Scientist: What is the target, and how does the starting design sit on it?

Colleague: The target is a SUKH-3 domain containing protein from Massilia. Structures and effects on binding here are a model's estimates, presumably reasonable but not measured.

Scientist: Here is the target sequence: MTYSDQTLAILHDAGWTEERRVPVEALRERLAAAGFVPHPAALAFLTRFEGLGFTHPSSKYEDGKNTCHFDLDRVIGQVDVDDIDDFSASVGTRLCPVGEINRGNSIVAIGEDGRVFSYYSPFIALQTRTVDEAIAHFLSEGKAIATRAYDGNPLSFA

And the starting design, a 64-residue minibinder: SVEKAFKRLVRVAKELGVDEEDIEELKKLGLTEREIDRLMDLLDEFDNPKQVVKIFIKTIKRER

The predicted pose of the binder on its target:
């Protein structure tokens, strides 16, 4: 896994290192206690990034800066389990919430199949097709692959 | 500020062809800065701005 110099700088400024690990067992327990399904793809992301917040360049905001974070305590307090269940059924993979992007305006959720989504109900976006792409994608404000509005029916993200 | 953010939202919505009736509804709702930011994100990411605004208005009204 190779990050660009810009991505590495943002990661290091937030306290990330390649060796940093958050204990997986604790992450699993916190997610399960909150009613979420801590599947392997979500845990693999969180063991590297949980507890970190990032400020990064932005074209969305007047001051040129955006933020995201992967602090589970904040996420668990913001996410309705029923929404996760509805979106999971709709996109066809079990979603686990892992963070927030765009200054907290959207929830980030990882599918068991490795796809990464963001949502603000009823709006949902496919952000990356694999978990490994996610952090660099968010820190560079990458464009969503596809966007949909949930209406109670299955959603197709080709 | 909320006022500056809302003026930008209205400008962007007009450029994208959002119906004037829906823009007036947005004005009446008294959106918070977070709600304005969320709608701006949606307008940037989603292909159908007219539908985005209509769904957004319904969502805010239901939640209030």

Colleague: The binder uses helices 3 and 4 and the loop between them. Its L42, F46, V52, I55, F56 and T59 cover a largely nonpolar patch around target Y120, P122 and F123. Alongside, binder R38 hydrogen-bonds to the backbone of target N105, D41 rests against target N102, and D44 forms a salt bridge with target K60. This design is our first reference, the best so far, against which a step is judged.

Scientist: What does R38Q/T59I do, in helices 3 and 4?

Colleague: It is predicted to bind worse. Q38 still touches target N105 but loses arginine's backbone hydrogen bond and its packing on target Y120. I59 only grazes target P122, where threonine rested. Either mutation could be responsible.

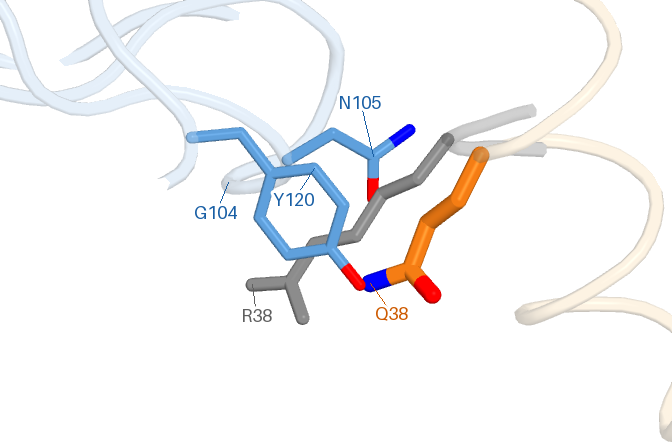
R38Q near target G104, N105 and Y120, with the old side chain gray, the new one orange and target residues blue. Dashes in these pictures mark polar contacts in a single prediction; a bond that most other predictions lack is treated as absent in the text.

Scientist: And D37E/V52Q, in the same helices?

Colleague: That is expected to be a much weaker binder, with no reliable placement on the target. D37 only brushed target Y61 and N105, whereas V52 lay against target F123. A polar amide may suit that ring poorly, though this pair cannot assign blame.

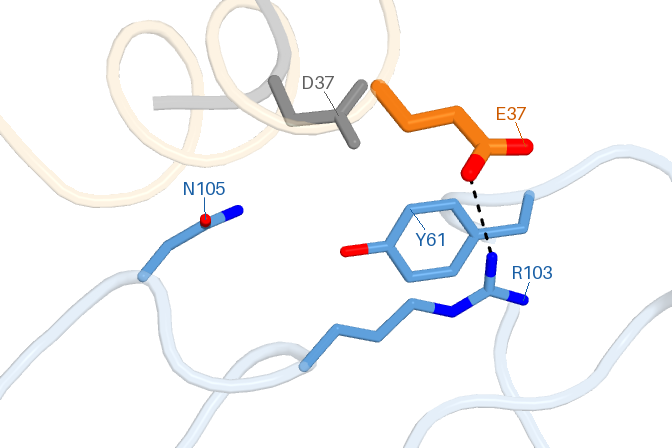
D37E near target Y61, R103 and N105.

Scientist: What about D37E alone?

Colleague: It is predicted to be harmless, with no clear gain, so the reference stays. The longer acid reaches target Y61 and hydrogen-bonds to N105, while binder D41 loses touch with target N102. This points to V52Q as the likely trouble in the pair.

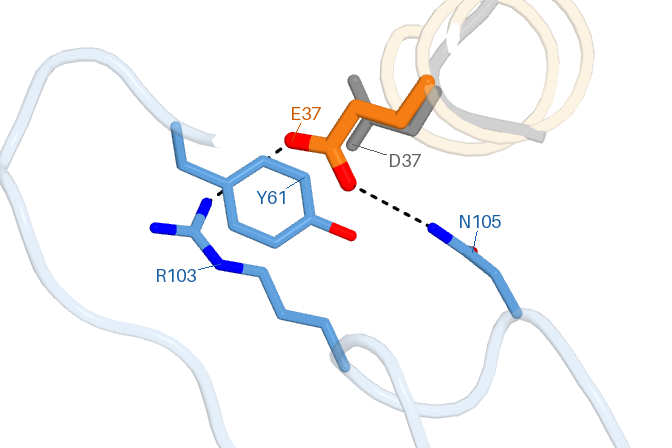
D37E beside target Y61, R103 and N105.

Scientist: How does V52H fare, in helix 4?

Colleague: Predicted binding is about the same, and it is not kept. Histidine retains target F123 and adds T147, and salt bridges form elsewhere to target K60, K143 and R148. But binder L42 leaves target Y120, and F46 leaves F123 and T147, so gains and losses may cancel.

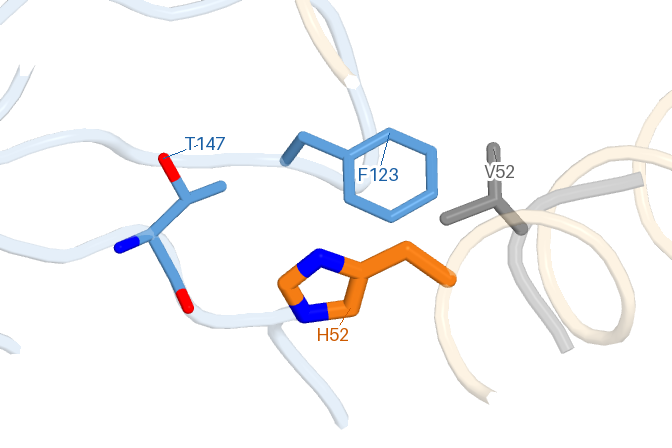
V52H with target F123 and T147.

Scientist: Next is R38K/L42S/E45D/F46Y, across helix 3 and the loop.

Colleague: It is predicted to be very harmful, and no dependable bound structure emerges. Serine removes much of the side chain that covered target Y120 and F123, while tyrosine adds a hydroxyl near F123, T147 and R148. Both are plausible costs, but neither is isolated.

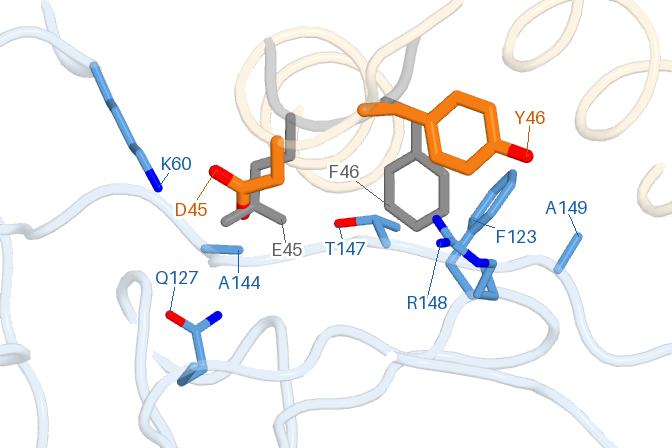
F46Y and E45D near target K60, F123, Q127, T147 and R148.

Scientist: What happens with D41L/D44G/I55A/I60A?

Colleague: The design is predicted to bind far worse, and it shifts on the target. L41 gains target K60, Y61 and N105, but G44 gives up the salt bridge to K60 and A55 loses target P122. Trimming side chains and putting flexible glycine in a helix may outweigh anything leucine offers.

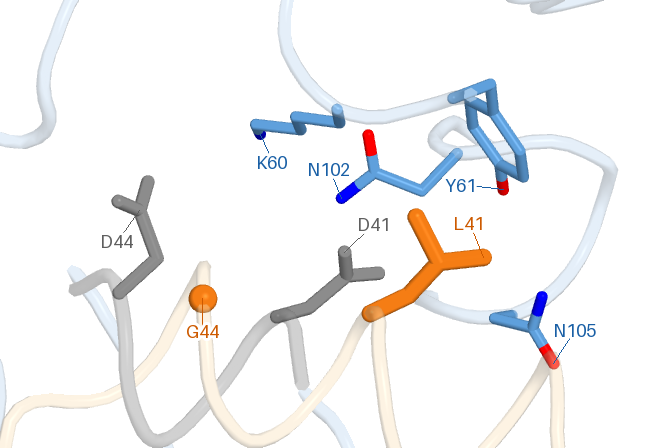
D41L and D44G near target K60, Y61, N102 and N105.

Scientist: And D41I by itself, in helix 3?

Colleague: This is expected to be a stronger binder, and it becomes the reference. Aspartate packed only against target N102, while isoleucine also lies against K60 and Y61. Lysine's hydrocarbon stem and tyrosine's ring probably welcome a nonpolar neighbor. Elsewhere, binder R8 pairs with target E62, and D37 and R38 hydrogen-bond to target N105, though R38 loses its backbone bond there.

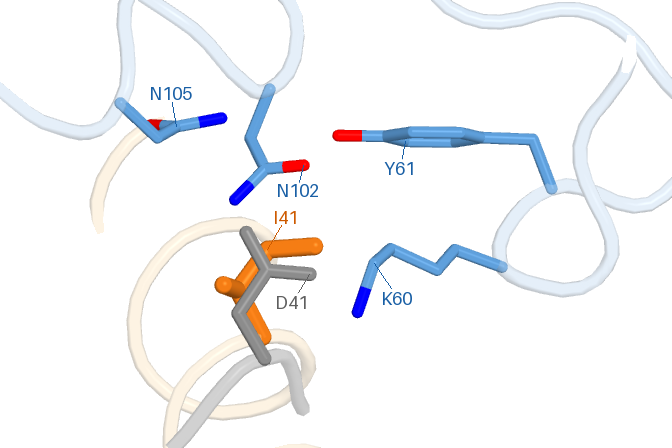
D41I with target K60, Y61, N102 and N105.

Scientist: With I41 in place, what does F46M do in the loop?

Colleague: The prediction is that it binds much worse. Phenylalanine spanned target F123, I124, T147 and R148, and methionine keeps only F123 and T147. Binder D44 also loses its salt bridge to target K60. A flexible chain seems a poor substitute for the ring in this setting.

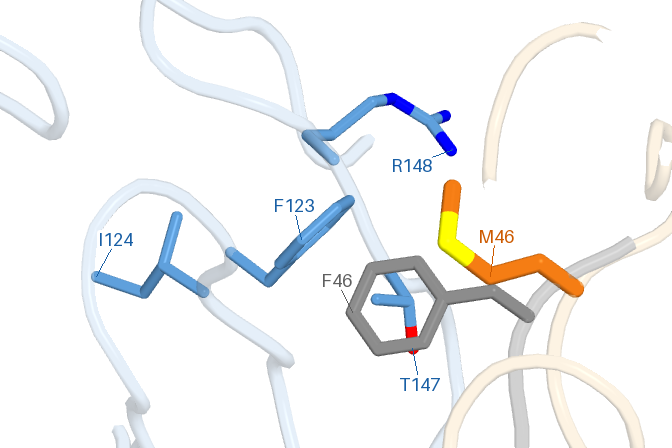
F46M with target F123, I124, T147 and R148.

Scientist: How about D37E/F56Y?

Colleague: The pair is predicted to be helpful, and both mutations carry forward. E37 keeps the hydrogen bond to target N105, and now packs against Y61 and hydrogen-bonds to it too. Y56 extends from target Y120 to F123, and binder E63 bonds to Y120 as L42 leaves it. D37E was neutral earlier, but that was without I41, so we cannot simply credit the tyrosine.

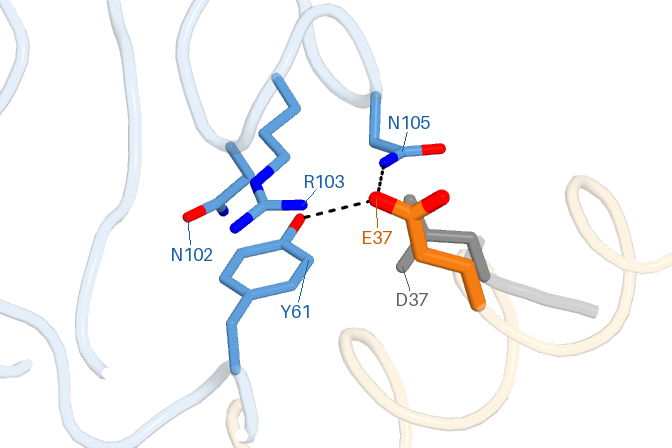
D37E with target Y61, N102, R103 and N105.

Scientist: What comes of E37D/F46L/T59E/E63D?

Colleague: A far weaker binder is expected, with no trustworthy pose. Shortening both glutamates could break their hydrogen bonds to target Y61, N105 and Y120. The loop also loses its ring, and E59 puts a charge where threonine met target Y120. Their separate effects are unknown.

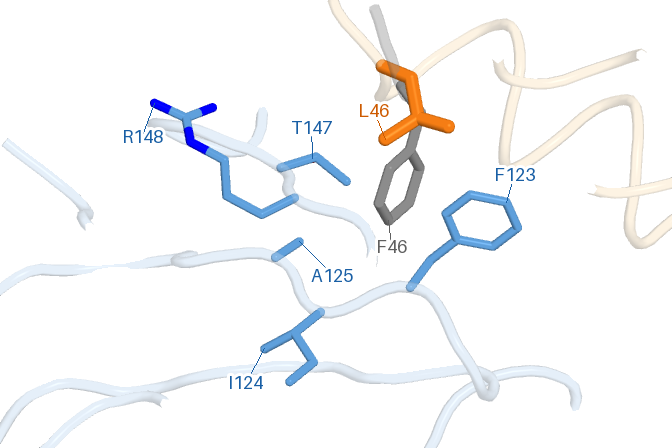
F46L near target F123, I124, A125, T147 and R148.

Scientist: What does V52H do on the current reference?

Colleague: Here it is predicted to be very harmful. Histidine again touches target F123 and T147, but binder F46 loses target R148, E37 loses its hydrogen bond to target Y61, and R34 its bond to the backbone of target R103. Histidine may crowd F46, since both reach for the same surface, although the contacts don't explain why the cost is so much greater now.

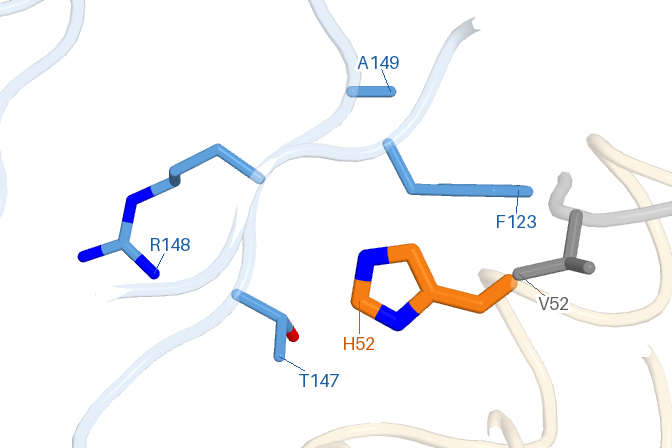
V52H with target F123, T147, R148 and A149.

Scientist: And R38I/F46T/V52H/Y56L together?

Colleague: That design is predicted to bind better, and it becomes the reference. I38 packs on target N105 and Y120 without arginine's hydrogen bond, while binder R34 now bonds to N105. T46 touches only target T147, H52 covers F123 and T147, and L56 keeps F123. In helix 1, K4 meets target E62 and R8 bonds to the backbone of target S59.

Scientist: Why would histidine be acceptable now?

Colleague: Perhaps the smaller residue at 46 leaves it room, which would fit F46 losing contacts in both single V52H steps. That is an inference, and no one mutation can take the credit.

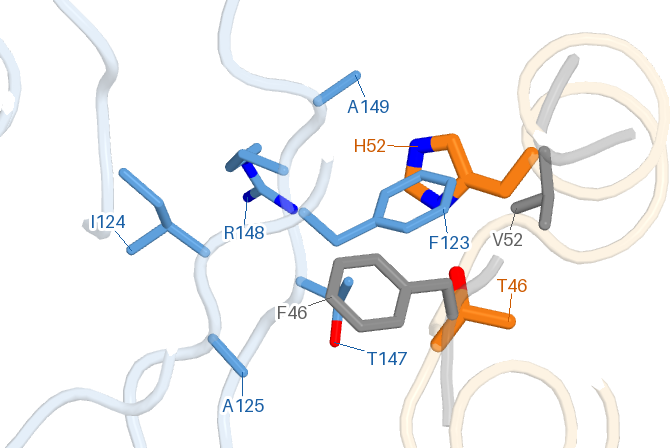
F46T and V52H with target F123, I124, T147, R148 and A149.

Scientist: From there, what about S1P/K4M/L42K/L56I?

Colleague: It is predicted to bind far worse, and its placement is uncertain. K42 puts a charge where leucine lay against target Y120 and F123, which is probably costly. The mutations at 4 and 56 could also disturb contacts with target E62 and F123. S1 had no lasting contact.

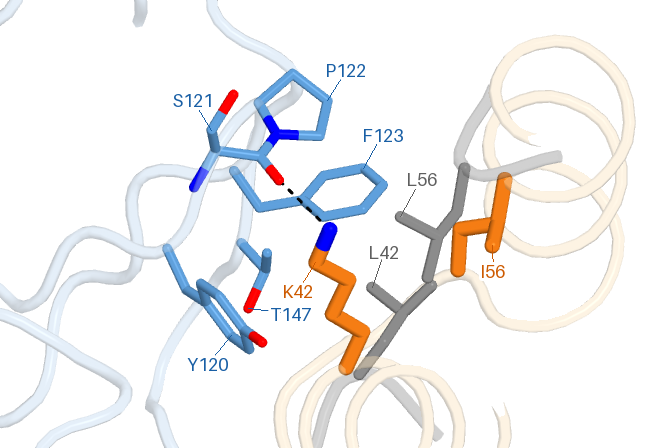
L42K and L56I near target Y120, S121, P122, F123 and T147.

Scientist: How does R8Q fare, in helix 1?

Colleague: It is predicted to be harmless but no improvement, so R8 stays. Glutamine loses the hydrogen bond to the backbone of target S59 and only skims that loop. Binder D44 also moves away from the like charge of target E141. Either that compensates, or the bond matters little.

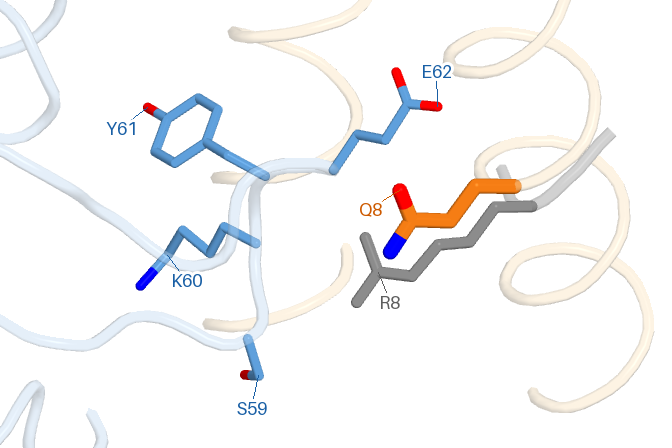
R8Q with target S59, K60, Y61 and E62.

Scientist: What is the result of L42R/T46A/H52F/I55V?

Colleague: This is expected to be a much weaker binder, without a credible bound arrangement. Arginine brings charge to target Y120 and F123, while alanine and valine offer less surface to target T147 and A149. Every replacement of L42 so far accompanies a large predicted loss, though always alongside other mutations.

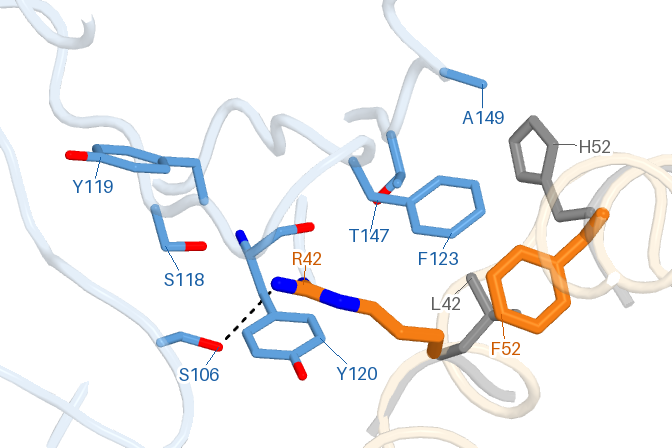
L42R and H52F near target S106, Y120, F123, T147 and A149.

Scientist: And I41V/T46Y/D47P/L56Y?

Colleague: These are predicted to be very harmful together, leaving no firm pose to inspect. Valine shortens the side chain nestled among target K60, N102, N105 and Y120. Proline removes the acid that paired with target R148, and tyrosine at 46 might crowd binder H52.

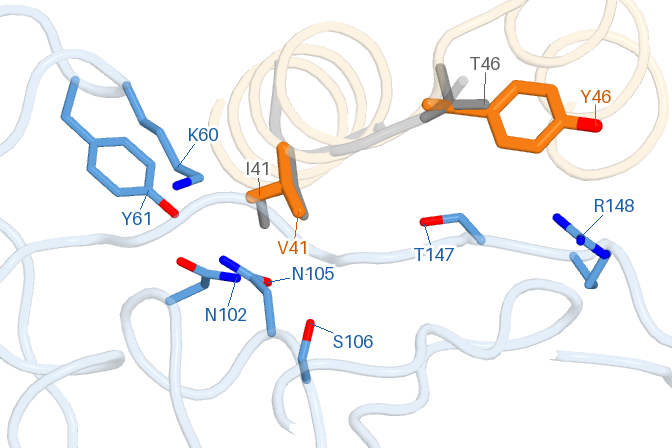
I41V and T46Y near target K60, Y61, N102, N105, T147 and R148.

Scientist: What does K4R do, in helix 1?

Colleague: It is expected to bind about as well, and the reference is unchanged. Arginine adds a salt bridge to target E62, which lysine already touched, while binder R34 loses its hydrogen bond to target N105. The two may offset each other, and salt bridges near solvent often add little.

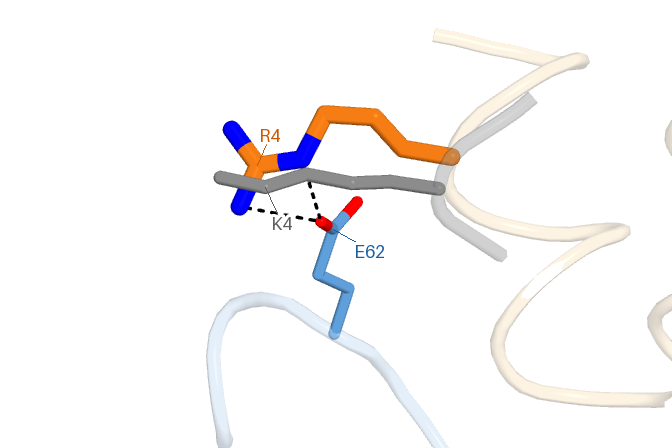
R4, from the K4R mutation, with target E62.

Scientist: How about R8M/I41V/E45R/T46M?

Colleague: It is predicted to bind much worse, and the model cannot place it with confidence. Binder E45 hydrogen-bonded to target Y120 and Q127 and packed against A144. Arginine reverses its charge and cannot accept hydrogen bonds as glutamate does. That is a likely cost, though the shorter V41 or the other mutations may contribute.

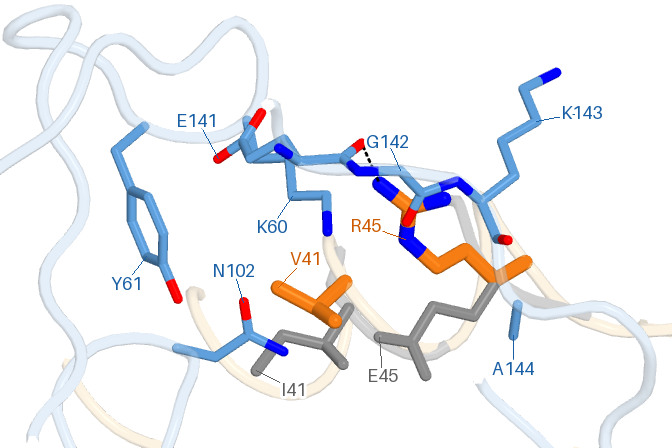
E45R and I41V near target K60, Y61, N102, E141, K143 and A144.

Scientist: Which design is best overall?

Colleague: The one carrying D37E/R38I/D41I/F46T/V52H/F56L relative to the start. It is predicted to bind far better than the starting design, with a confidently modelled interface.

Its sequence is: SVEKAFKRLVRVAKELGVDEEDIEELKKLGLTEREIEILMILLDETDNPKQHVKILIKTIKRER

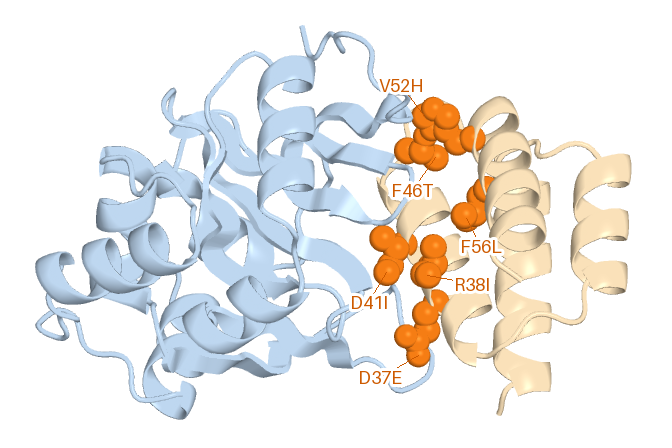
The final complex, with the target pale blue, the binder pale orange and side chains that differ from the start as orange spheres.

Scientist: So what does this target want from a binder?

Colleague: The predictions favor a nonpolar face on helices 3 and 4. Isoleucine at binder position 41, against target K60 and N102, has the clearest support, since it helps alone. Binder I38, L42, I55 and L56 cover target Y120 and F123 between them. Positions 46 and 52 seem best chosen together, as phenylalanine with valine or, in the best design, threonine with histidine.

Around that face, the best design places acids: E37 at target N105, D44 at K60, E45 at Y120 and Q127, and D47 at R148. Positions 4 and 8 tolerate the single changes tried.

The predictions argue against methionine replacing F46, against H52 beside F46, where it is neutral at best, and probably against glutamine at 52. On weaker evidence from combined mutations, they also disfavor polar or charged residues at 42, smaller side chains at 41 and 55, and removing the acids at 44, 45 and 47.